# A nanobody against a predicted nucleotidyltransferase from Fretibacterium

The surface covered by the nanobody had three parts: a central patch of aspartates on strands and loops, a helix bearing a tyrosine on one flank, and a region with an exposed phenylalanine on the other. It belonged to a predicted nucleotidyltransferase from Fretibacterium, and the sequence used may be a single domain of that protein.

Target sequence: MLPSITLESEQGQLTKEHIAALIQPVAKKYGIKAVWIFGSRARGDHRPDSDVDLLIRLDGETVNGFAIGGIYNDLNKAIPNIDVDMIEESALEDRLKNLSRSHVNFKKNVLRERVLLYAEN

Starting nanobody: QVQLVESGGGLVQAGGTLKLSCAASGSTISNYNMAWYRQAPGKQRELVASIRSGGTIYYADSVKGRFTISKDNAENTLYLRMNSLKPEDTAVYYCKAKLSGGYDREPYWGQGTQVTVSS

The two are predicted to dock like this:
Amino acid sequence: MLPSITLESEQGQLTKEHIAALIQPVAKKYGIKAVWIFGSRARGDHRPDSDVDLLIRLDGETVNGFAIGGIYNDLNKAIPNIDVDMIEESALEDRLKNLSRSHVNFKKNVLRERVLLYAEN
Amino acid sequence: QVQLVESGGGLVQAGGTLKLSCAASGSTISNYNMAWYRQAPGKQRELVASIRSGGTIYYADSVKGRFTISKDNAENTLYLRMNSLKPEDTAVYYCKAKLSGGYDREPYWGQGTQVTVSS
Repeated sequence: MLPSITLESEQGQLTKEHIAALIQPVAKKYGIKAVWIFGSRARGDHRPDSDVDLLIRLDGETVNGFAIGGIYNDLNKAIPNIDVDMIEESALEDRLKNLSRSHVNFKKNVLRERVLLYAEN
Repeated sequence: QVQLVESGGGLVQAGGTLKLSCAASGSTISNYNMAWYRQAPGKQRELVASIRSGGTIYYADSVKGRFTISKDNAENTLYLRMNSLKPEDTAVYYCKAKLSGGYDREPYWGQGTQVTVSS
């Protein structure tokens, strides 16, 4: 881990490009199809200590909670000192089936602002 | 509107045990992602442990196997049990809460509790 190469590593060094590089080994390990960033870091209005909000796409094969927990843990390990919040794409779709106004706005905002960080070739 | 108050810090000898509490008020914590951070003098604040509203837990490598995070929704309190304490665990410990699915909202922070581990 290269946590503090510079004086401002967790603040000025945590760009979308840096996050993409940090999460790439995790994406490859789990066969993740795509990773997007959303939220304040995608919009550019984040604070230095803002969470990293990720949307992930997994294979259409069965996804189990053990794999989700492993991905969560490895993503948090990969991006030190900053909480990583993640949403698997199918869970976003399940939230829409609940049809609340806030849930609909959430999905719309995520899809509007997301920025691709990683895609399986 | 969520207020977090940490307690349970203090001076303890190396190898000792402490249990930190973070009492929340203003809202129930059942739908919050919660975390413990710490900051030693002259160092950057670092994530110690986190627990998602769905129960998934993360520990930093430096504390894994020694610290246990838990959340009691009925008491509206987050805990950190710290075993086998070392001098390098000396820091101010902060509680953090962020509403699950509320990515547009800023997290809430407590004011911190000092933990000092003497050799």

Nothing here was measured: the structures were computed, and each effect was inferred by comparing the modelled interfaces. Residues are numbered sequentially along each chain, without an antibody numbering scheme. At each step, a script made substitutions in the reference, the best design up to that point, which was replaced only when a variant surpassed it.

## The aspartate patch and its borders

Step 1. With Ala35Lys/Lys98Asp/Tyr103Val, the predicted association with the target deteriorated. In the reference, the binder's Lys98, in CDR3, formed salt bridges with the target's Asp51 and Asp53. Nearby, the binder's Tyr103 lay against target Phe38, Gly39 and Phe106 and hydrogen-bonded to Glu113, while Ala35, in CDR1, only grazed target Asp83. The variant could not be placed reliably, so its contacts were unknown. Putting an aspartate opposite two aspartates was a likely liability, though the three changes could not be separated.

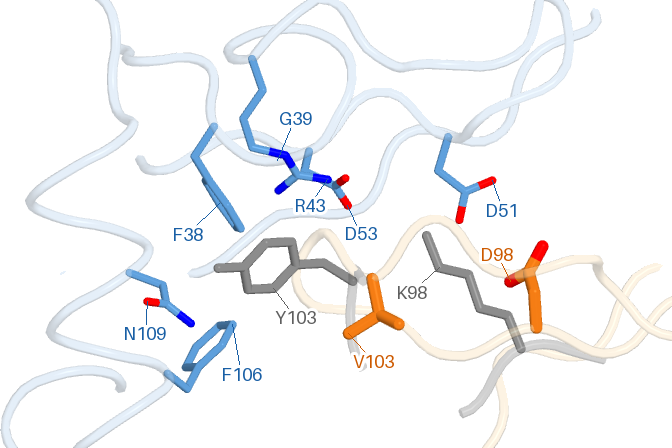
Tyr103Val and Lys98Asp near target Phe38, Asp51, Asp53 and Phe106, with old side chains gray, new ones orange and target residues blue. These views use one predicted model apiece and draw its polar contacts as dashes; a bond that most other predictions lack is treated as absent in the text.

Step 2. Arg52Asn/Glu106Gln left the reference as much the better predicted binder. The binder's Arg52, in CDR2, had rested on target Tyr72 and paired with Asp83, whereas its Glu106, in CDR3, had no lasting contact. No dependable complex emerged. Arginine can both lie against a ring and pair with a carboxylate, and the shorter, neutral asparagine probably could not fill both roles.

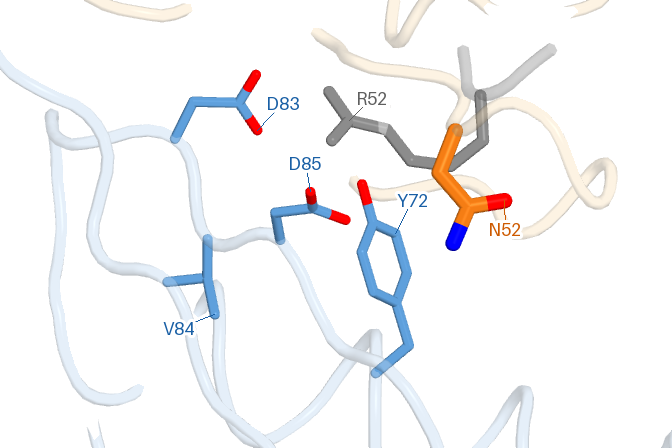
Arg52Asn beside target Tyr72, Asp83 and Asp85.

Step 3. The computed verdict on Asn33Lys/Tyr103His was a large loss of binding. Asn33, in the binder's CDR1, had only brushed target Asp85, and histidine offered a smaller ring where Tyr103 had met target Phe38 and Phe106. The variant's position was uncertain and the cause unresolved, but adding a positive charge near the aspartates was evidently no guarantee of a gain.

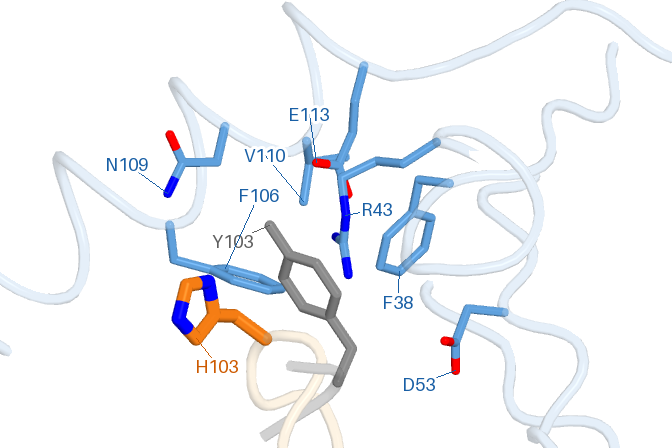
Tyr103His near target Phe38, Phe106 and Glu113.

Step 4. The Tyr58Met/Glu106Leu variant was expected to be far less able to bind. The binder's Tyr58, in CDR2, had covered Tyr72, Asn76 and Lys77 along the target helix. Although the model offered no trustworthy new arrangement, flexible methionine may have been a poor replacement for a broad, rigid ring. Removing the charge of the binder's Glu106 could also have mattered.

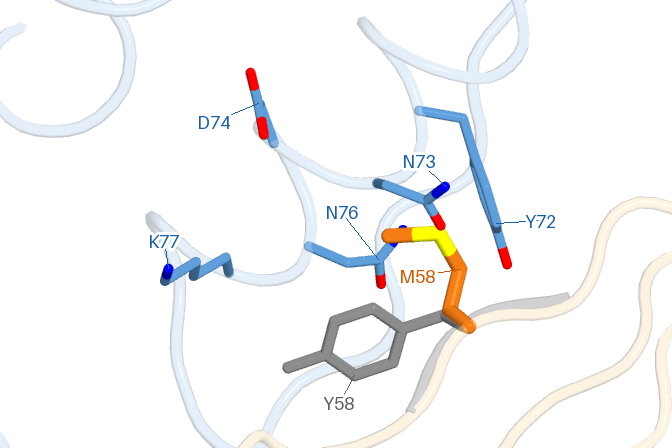
Tyr58Met, laid onto the earlier design's pose, beside target Tyr72, Asn76 and Lys77.

Step 5. In the Tyr103Trp/Glu106Asp mutant, predicted binding was roughly preserved. The binder's Trp103 kept the contact with target Phe106 and reached Ser102, giving up Phe38, Gly39 and the hydrogen bond to Glu113. Its Asp106 just brushed target Arg47. The original contacts of the tyrosine therefore seemed replaceable, but with no net gain the starting design remained the reference.

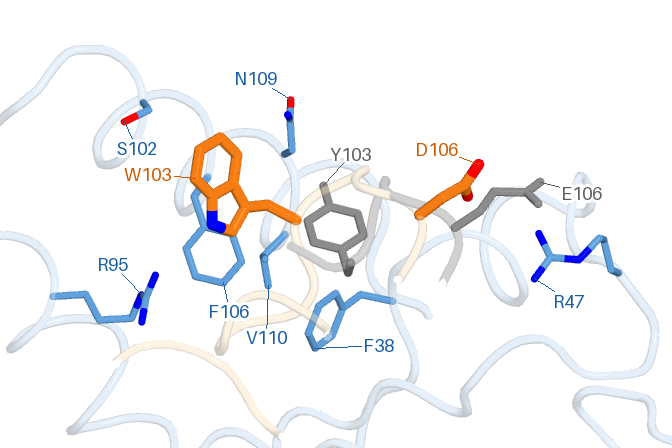
Tyr103Trp and Glu106Asp with target Arg47, Ser102 and Phe106.

## The Tyr72 helix and the neighbouring charges

Step 6. After Ile57Gln/Tyr58Gln/Lys98Glu, the modelled interface was much less stable. The binder's Ile57, in CDR2, had made only glancing contact with target Tyr72 and Asn73, so its side chain had little to lose. The other substitutions took the ring off that helix and put a negative charge where Lys98 had paired with target Asp51 and Asp53. Either could explain why no convincing complex formed in the model.

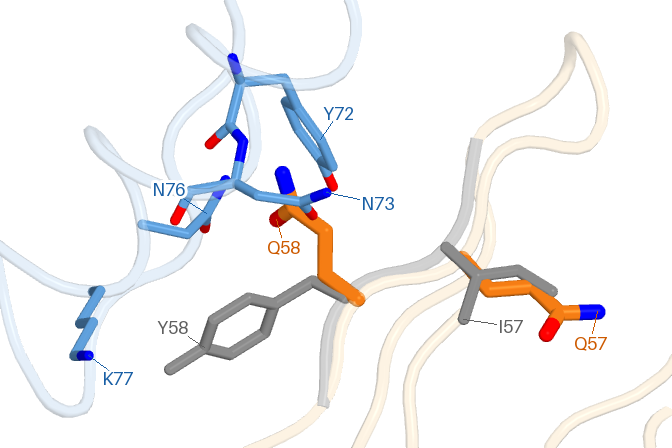
Tyr58Gln and Ile57Gln, laid onto the earlier design's pose, near target Tyr72, Asn73, Asn76 and Lys77.

Step 7. With Thr56Gly/Lys96Arg, the predicted association deteriorated sharply. The binder's Thr56, in CDR2, had leaned on target Tyr72, and Lys96, at the base of CDR3, had bridged target Asp51 and Asp83. The variant had no well-defined placement. Glycine removed a packing side chain and may have loosened the loop, while arginine kept the charge but may have been too bulky for the site.

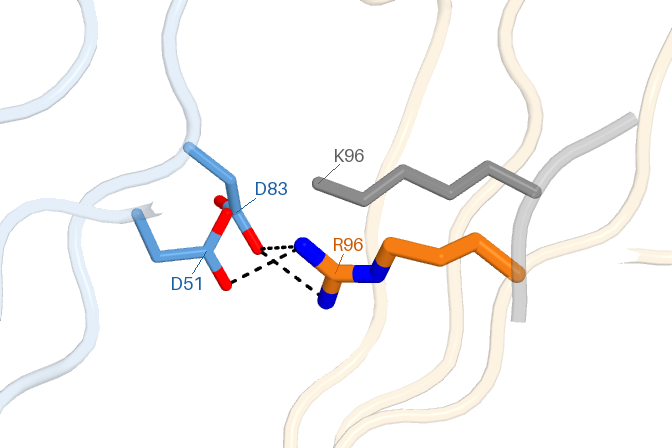
Lys96Arg with target Asp51 and Asp83.

Step 8. Lys98Asn/Glu106Tyr fell far short of the reference as a predicted binder. Here the binder's partner for target Asp51 and Asp53 became neutral, and again the model could not settle on a complex. This suggested that avoiding repulsion at position 98 was not enough and that a positive charge was needed. However, the tyrosine replacing the binder's largely uninvolved Glu106 might have shared the blame.

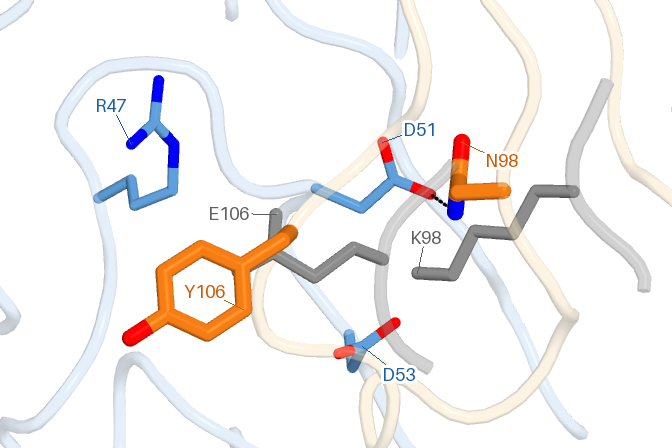
Lys98Asn and Glu106Tyr with target Arg47, Asp51 and Asp53.

Step 9. For Tyr58Glu/Tyr103Met, the prediction was a large loss of binding. The binder gave up an aromatic ring on each flank, one against target Tyr72 and the other against Phe106, and its new position was unclear. Glutamate at 58 might in principle have paired with target Lys77, but any such attraction apparently failed to offset the lost packing.

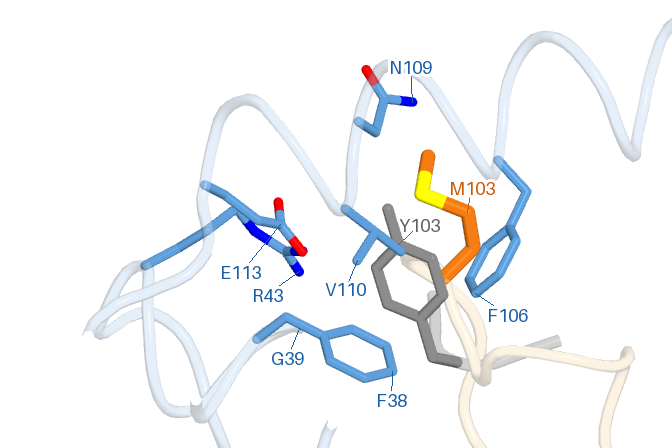
Tyr103Met near target Phe38, Phe106 and Glu113.

Step 10. The Arg52Asn/Ile57Trp/Tyr58Gln variant was computed to be much less able to bind. The binder's Arg52 and Tyr58 had both pressed on target Tyr72, and Arg52 had also paired with Asp83. No reliable arrangement was found without them. A large ring at the marginal position 57 did not rescue the design, perhaps because that side chain was poorly placed to cover the helix.

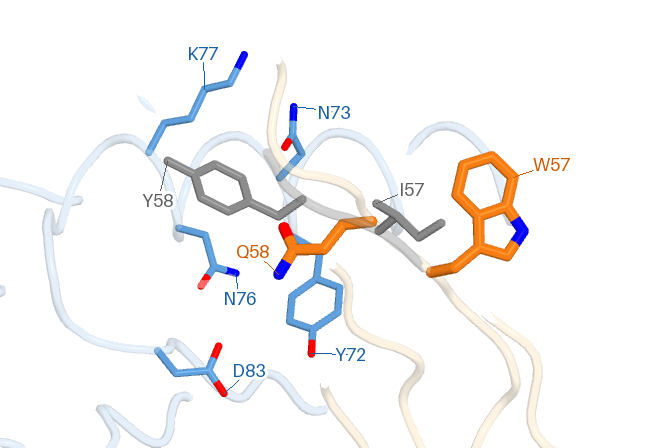
Tyr58Gln and Ile57Trp near target Tyr72, Asn73, Asn76 and Lys77.

Step 11. The Thr56Asp/Ile57Asn mutant retained about the same predicted binding. The binder shifted on the target, with Asp56 touching Gly69 as well as Tyr72, while Asn57 skimmed Tyr72 and Asn73 just as isoleucine had. These two binder positions thus appeared to tolerate small polar side chains. The reference was unchanged.

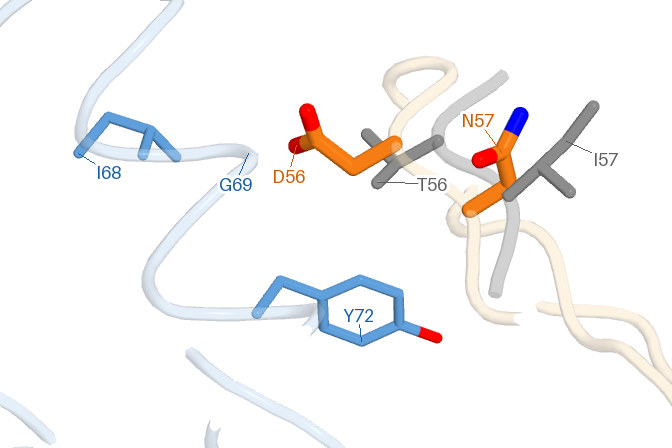
Thr56Asp and Ile57Asn beside target Ile68, Gly69 and Tyr72.

Step 12. After Ile57Thr/Tyr58Phe, the modelled interface was more stable, and this variant became the reference. The binder's Phe58 lay against target Asn76 and Lys77, though no longer against Tyr72, and Thr57 remained at the margin. In the binder's framework, Glu46 gained contact with target Asn81, and Leu47 made a backbone-to-backbone hydrogen bond with the same residue. The tyrosine hydroxyl therefore seemed dispensable when the ring was kept. The local contacts did not explain the gain, which may have come from a subtle reseating of the binder.

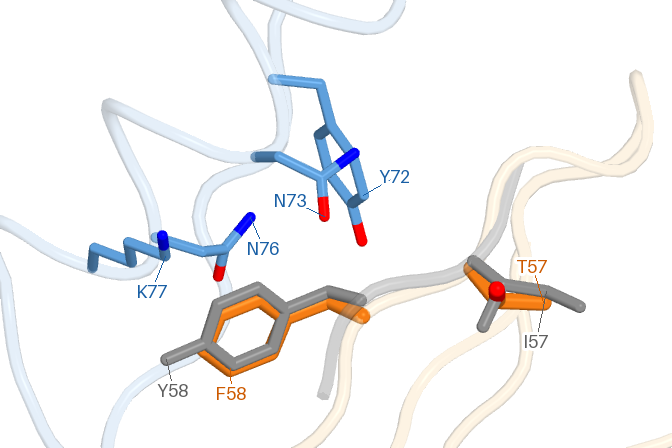
Tyr58Phe and Ile57Thr beside target Tyr72, Asn73, Asn76 and Lys77.

## The two flanks and the acidic centre

Step 13. With Ser50Tyr/Tyr103Phe, the predicted association became much weaker. The binder's Ser50, in CDR2, had hydrogen-bonded to target Tyr72, while Tyr103 in the new reference rested only on target Phe106. The variant could not be positioned with confidence. Since phenylalanine should have been able to keep that ring contact, the likelier culprit was the bulky tyrosine in a space suited to serine.

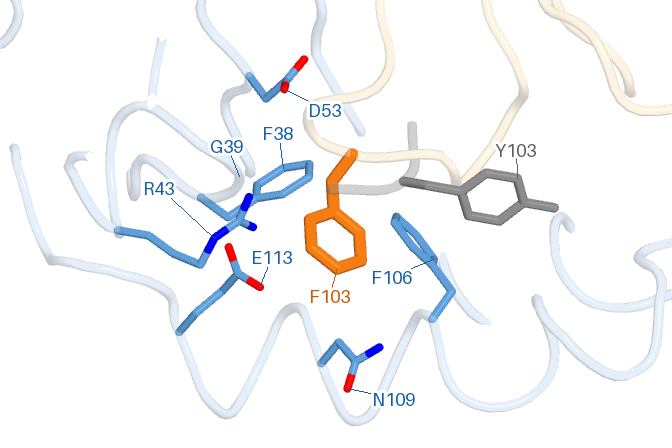
Tyr103Phe near target Phe38, Phe106 and Glu113.

Step 14. Gly101Leu/Tyr103Glu far outperformed the reference as a predicted binder and took its place. In CDR3, Gly101 had scarcely reached target Ile87 and Phe106, but Leu101 packed against both. The binder's Glu103 left target Phe106 to lie against Ser102 and Asn105, making a backbone hydrogen bond with the former and a further hydrogen bond with the latter.

Elsewhere, the binder's Phe58 added contacts with target Tyr72 and Asn73, and its Arg105 settled against target Phe106. A salt bridge that the binder's Arg52 had been making with target Asp85 was lost. The two substitutions plausibly divided the work, with leucine covering the hydrophobic spot and glutamate meeting its polar rim, though neither was tested alone.

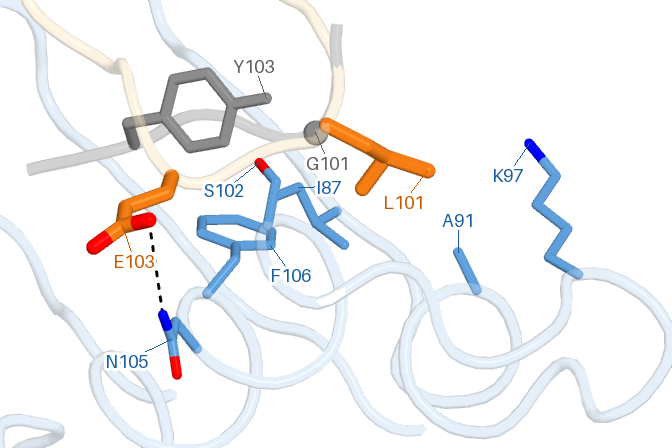
Tyr103Glu and Gly101Leu, with the old binder laid onto the new pose, near target Ile87, Ser102, Asn105 and Phe106.

Step 15. The computed verdict on Phe58Val/Leu101Val/Glu103Ser was a large loss of binding. All three binder side chains became shorter. Val58 still touched target Tyr72, Asn73 and Asn76 but missed Lys77. Val101 lost target Ile87 and only grazed His103 and Phe106, and Ser103 kept a contact with target Ser102 without either hydrogen bond. A backbone hydrogen bond from the binder's Thr57 to target Asn73 also disappeared. Reach seemed to matter, since valine was hydrophobic like the residues it replaced yet covered less of the target.

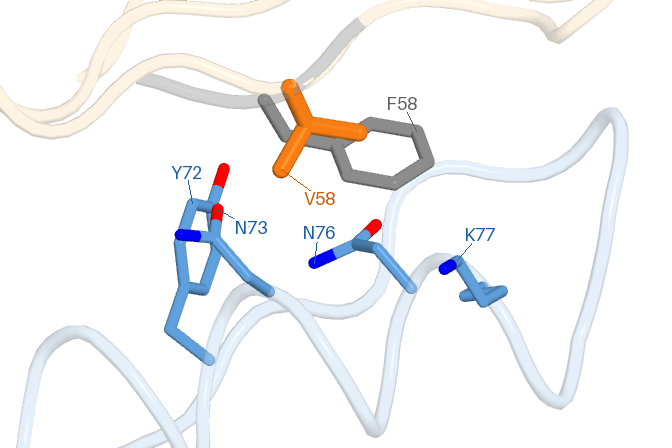
Phe58Val beside target Tyr72, Asn73, Asn76 and Lys77.

Step 16. The Thr57Leu/Arg105Leu variant was expected to be far less able to bind. The binder's Leu57 kept the hydrogen bond to target Asn73, as a backbone contact readily can. In CDR3, Leu105 still rested on target Phe106 but could not form the salt bridges that Arg105 had made with Asp53 and Asp85. The binder's Arg52 regained target Asp85 and its Gln44 touched target Gln11, without making up the difference. The lost charge was the most likely cause.

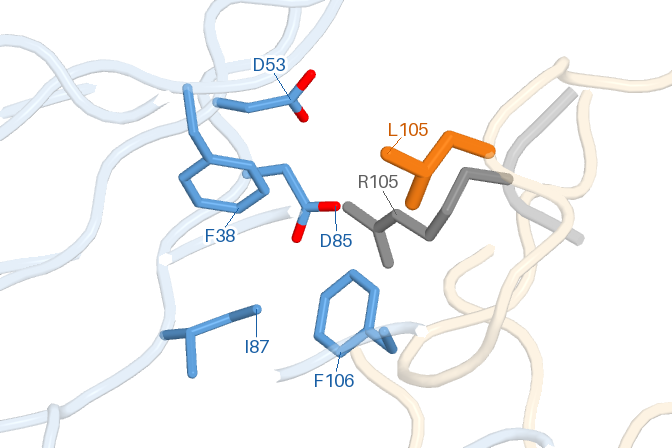
Arg105Leu with target Asp53, Asp85 and Phe106.

Step 17. In the Gly54Asp/Thr56Ile/Lys98Arg mutant, predicted binding was enhanced, and it became the reference. The binder's Arg98 kept the salt bridges that lysine had by then made with target Asp51, Asp53 and Asp85, and also packed against Asp51. Ile56 extended the threonine's contacts with target Gly69 and Tyr72 to Ile68. Asp54, in CDR2, had no persistent partner, like the glycine before it.

Hydrogen bonds from the binder's Asn33 to target Asp85 and from its Leu47 backbone to target Asn81 were lost. The added packing at 56 and 98 may have outweighed them, but no single substitution could be credited.

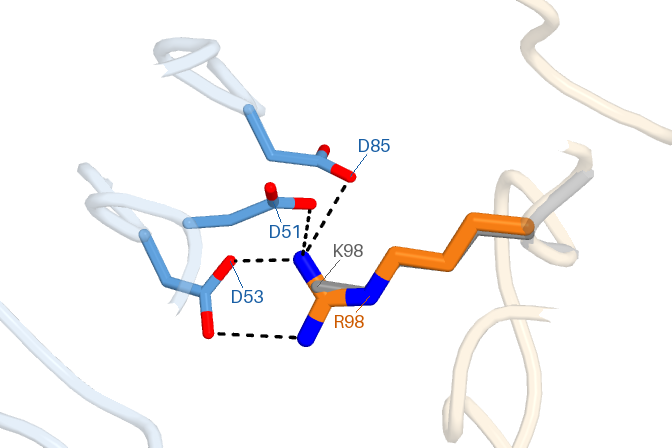
Lys98Arg with target Asp51, Asp53 and Asp85.

## The interface as a whole

The best design was that of step 17, which also carried the substitutions from steps 12 and 14. It had a confidently modelled interface and was predicted to bind far better than the starting nanobody.

Final nanobody: QVQLVESGGGLVQAGGTLKLSCAASGSTISNYNMAWYRQAPGKQRELVASIRSDGITFYADSVKGRFTISKDNAENTLYLRMNSLKPEDTAVYYCKARLSLGEDREPYWGQGTQVTVSS

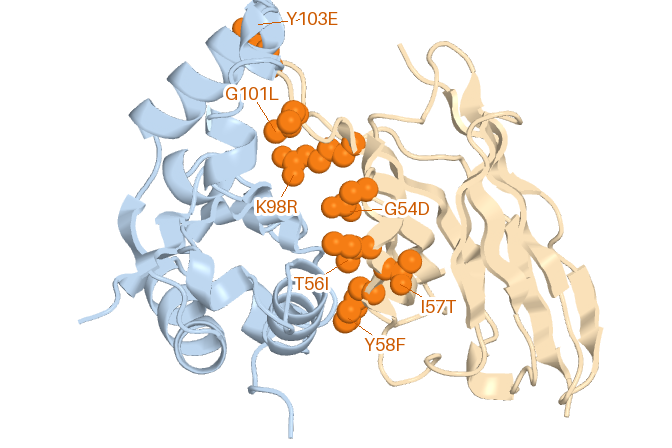
The whole final complex, with the target pale blue, the binder pale orange and the side chains that differ from the start shown as orange spheres.

At the centre, the predictions favored long, positive binder side chains facing the target's aspartates: Lys96 for Asp51 and Asp83, Arg98 for Asp51, Asp53 and Asp85, and Arg105 for Asp53 and Asp85. Along the target's Tyr72 helix, they favored a ring at binder position 58, a small hydrogen-bonding Ser50, and packing from Ile56 and Arg52, the latter ending up paired with target Glu88. Position 57 contributed mainly through its backbone. On the other flank, they favored a hydrophobic side chain as long as leucine at binder position 101, against target Ile87 and Phe106, together with a glutamate at 103 to reach Ser102 and Asn105.

Since substitutions always came in groups, the warnings rest on patterns. The predictions disfavored binders with a neutral or acidic residue at 98, a loss of charge at 105, no ring at 58, asparagine at 52, bulk at 50, or shortened side chains at 101 and 103. Glycine at 56 with arginine at 96 also fared poorly, as did every variant that removed the negative charge at binder position 106, although the contacts gave no clear reason for that last pattern.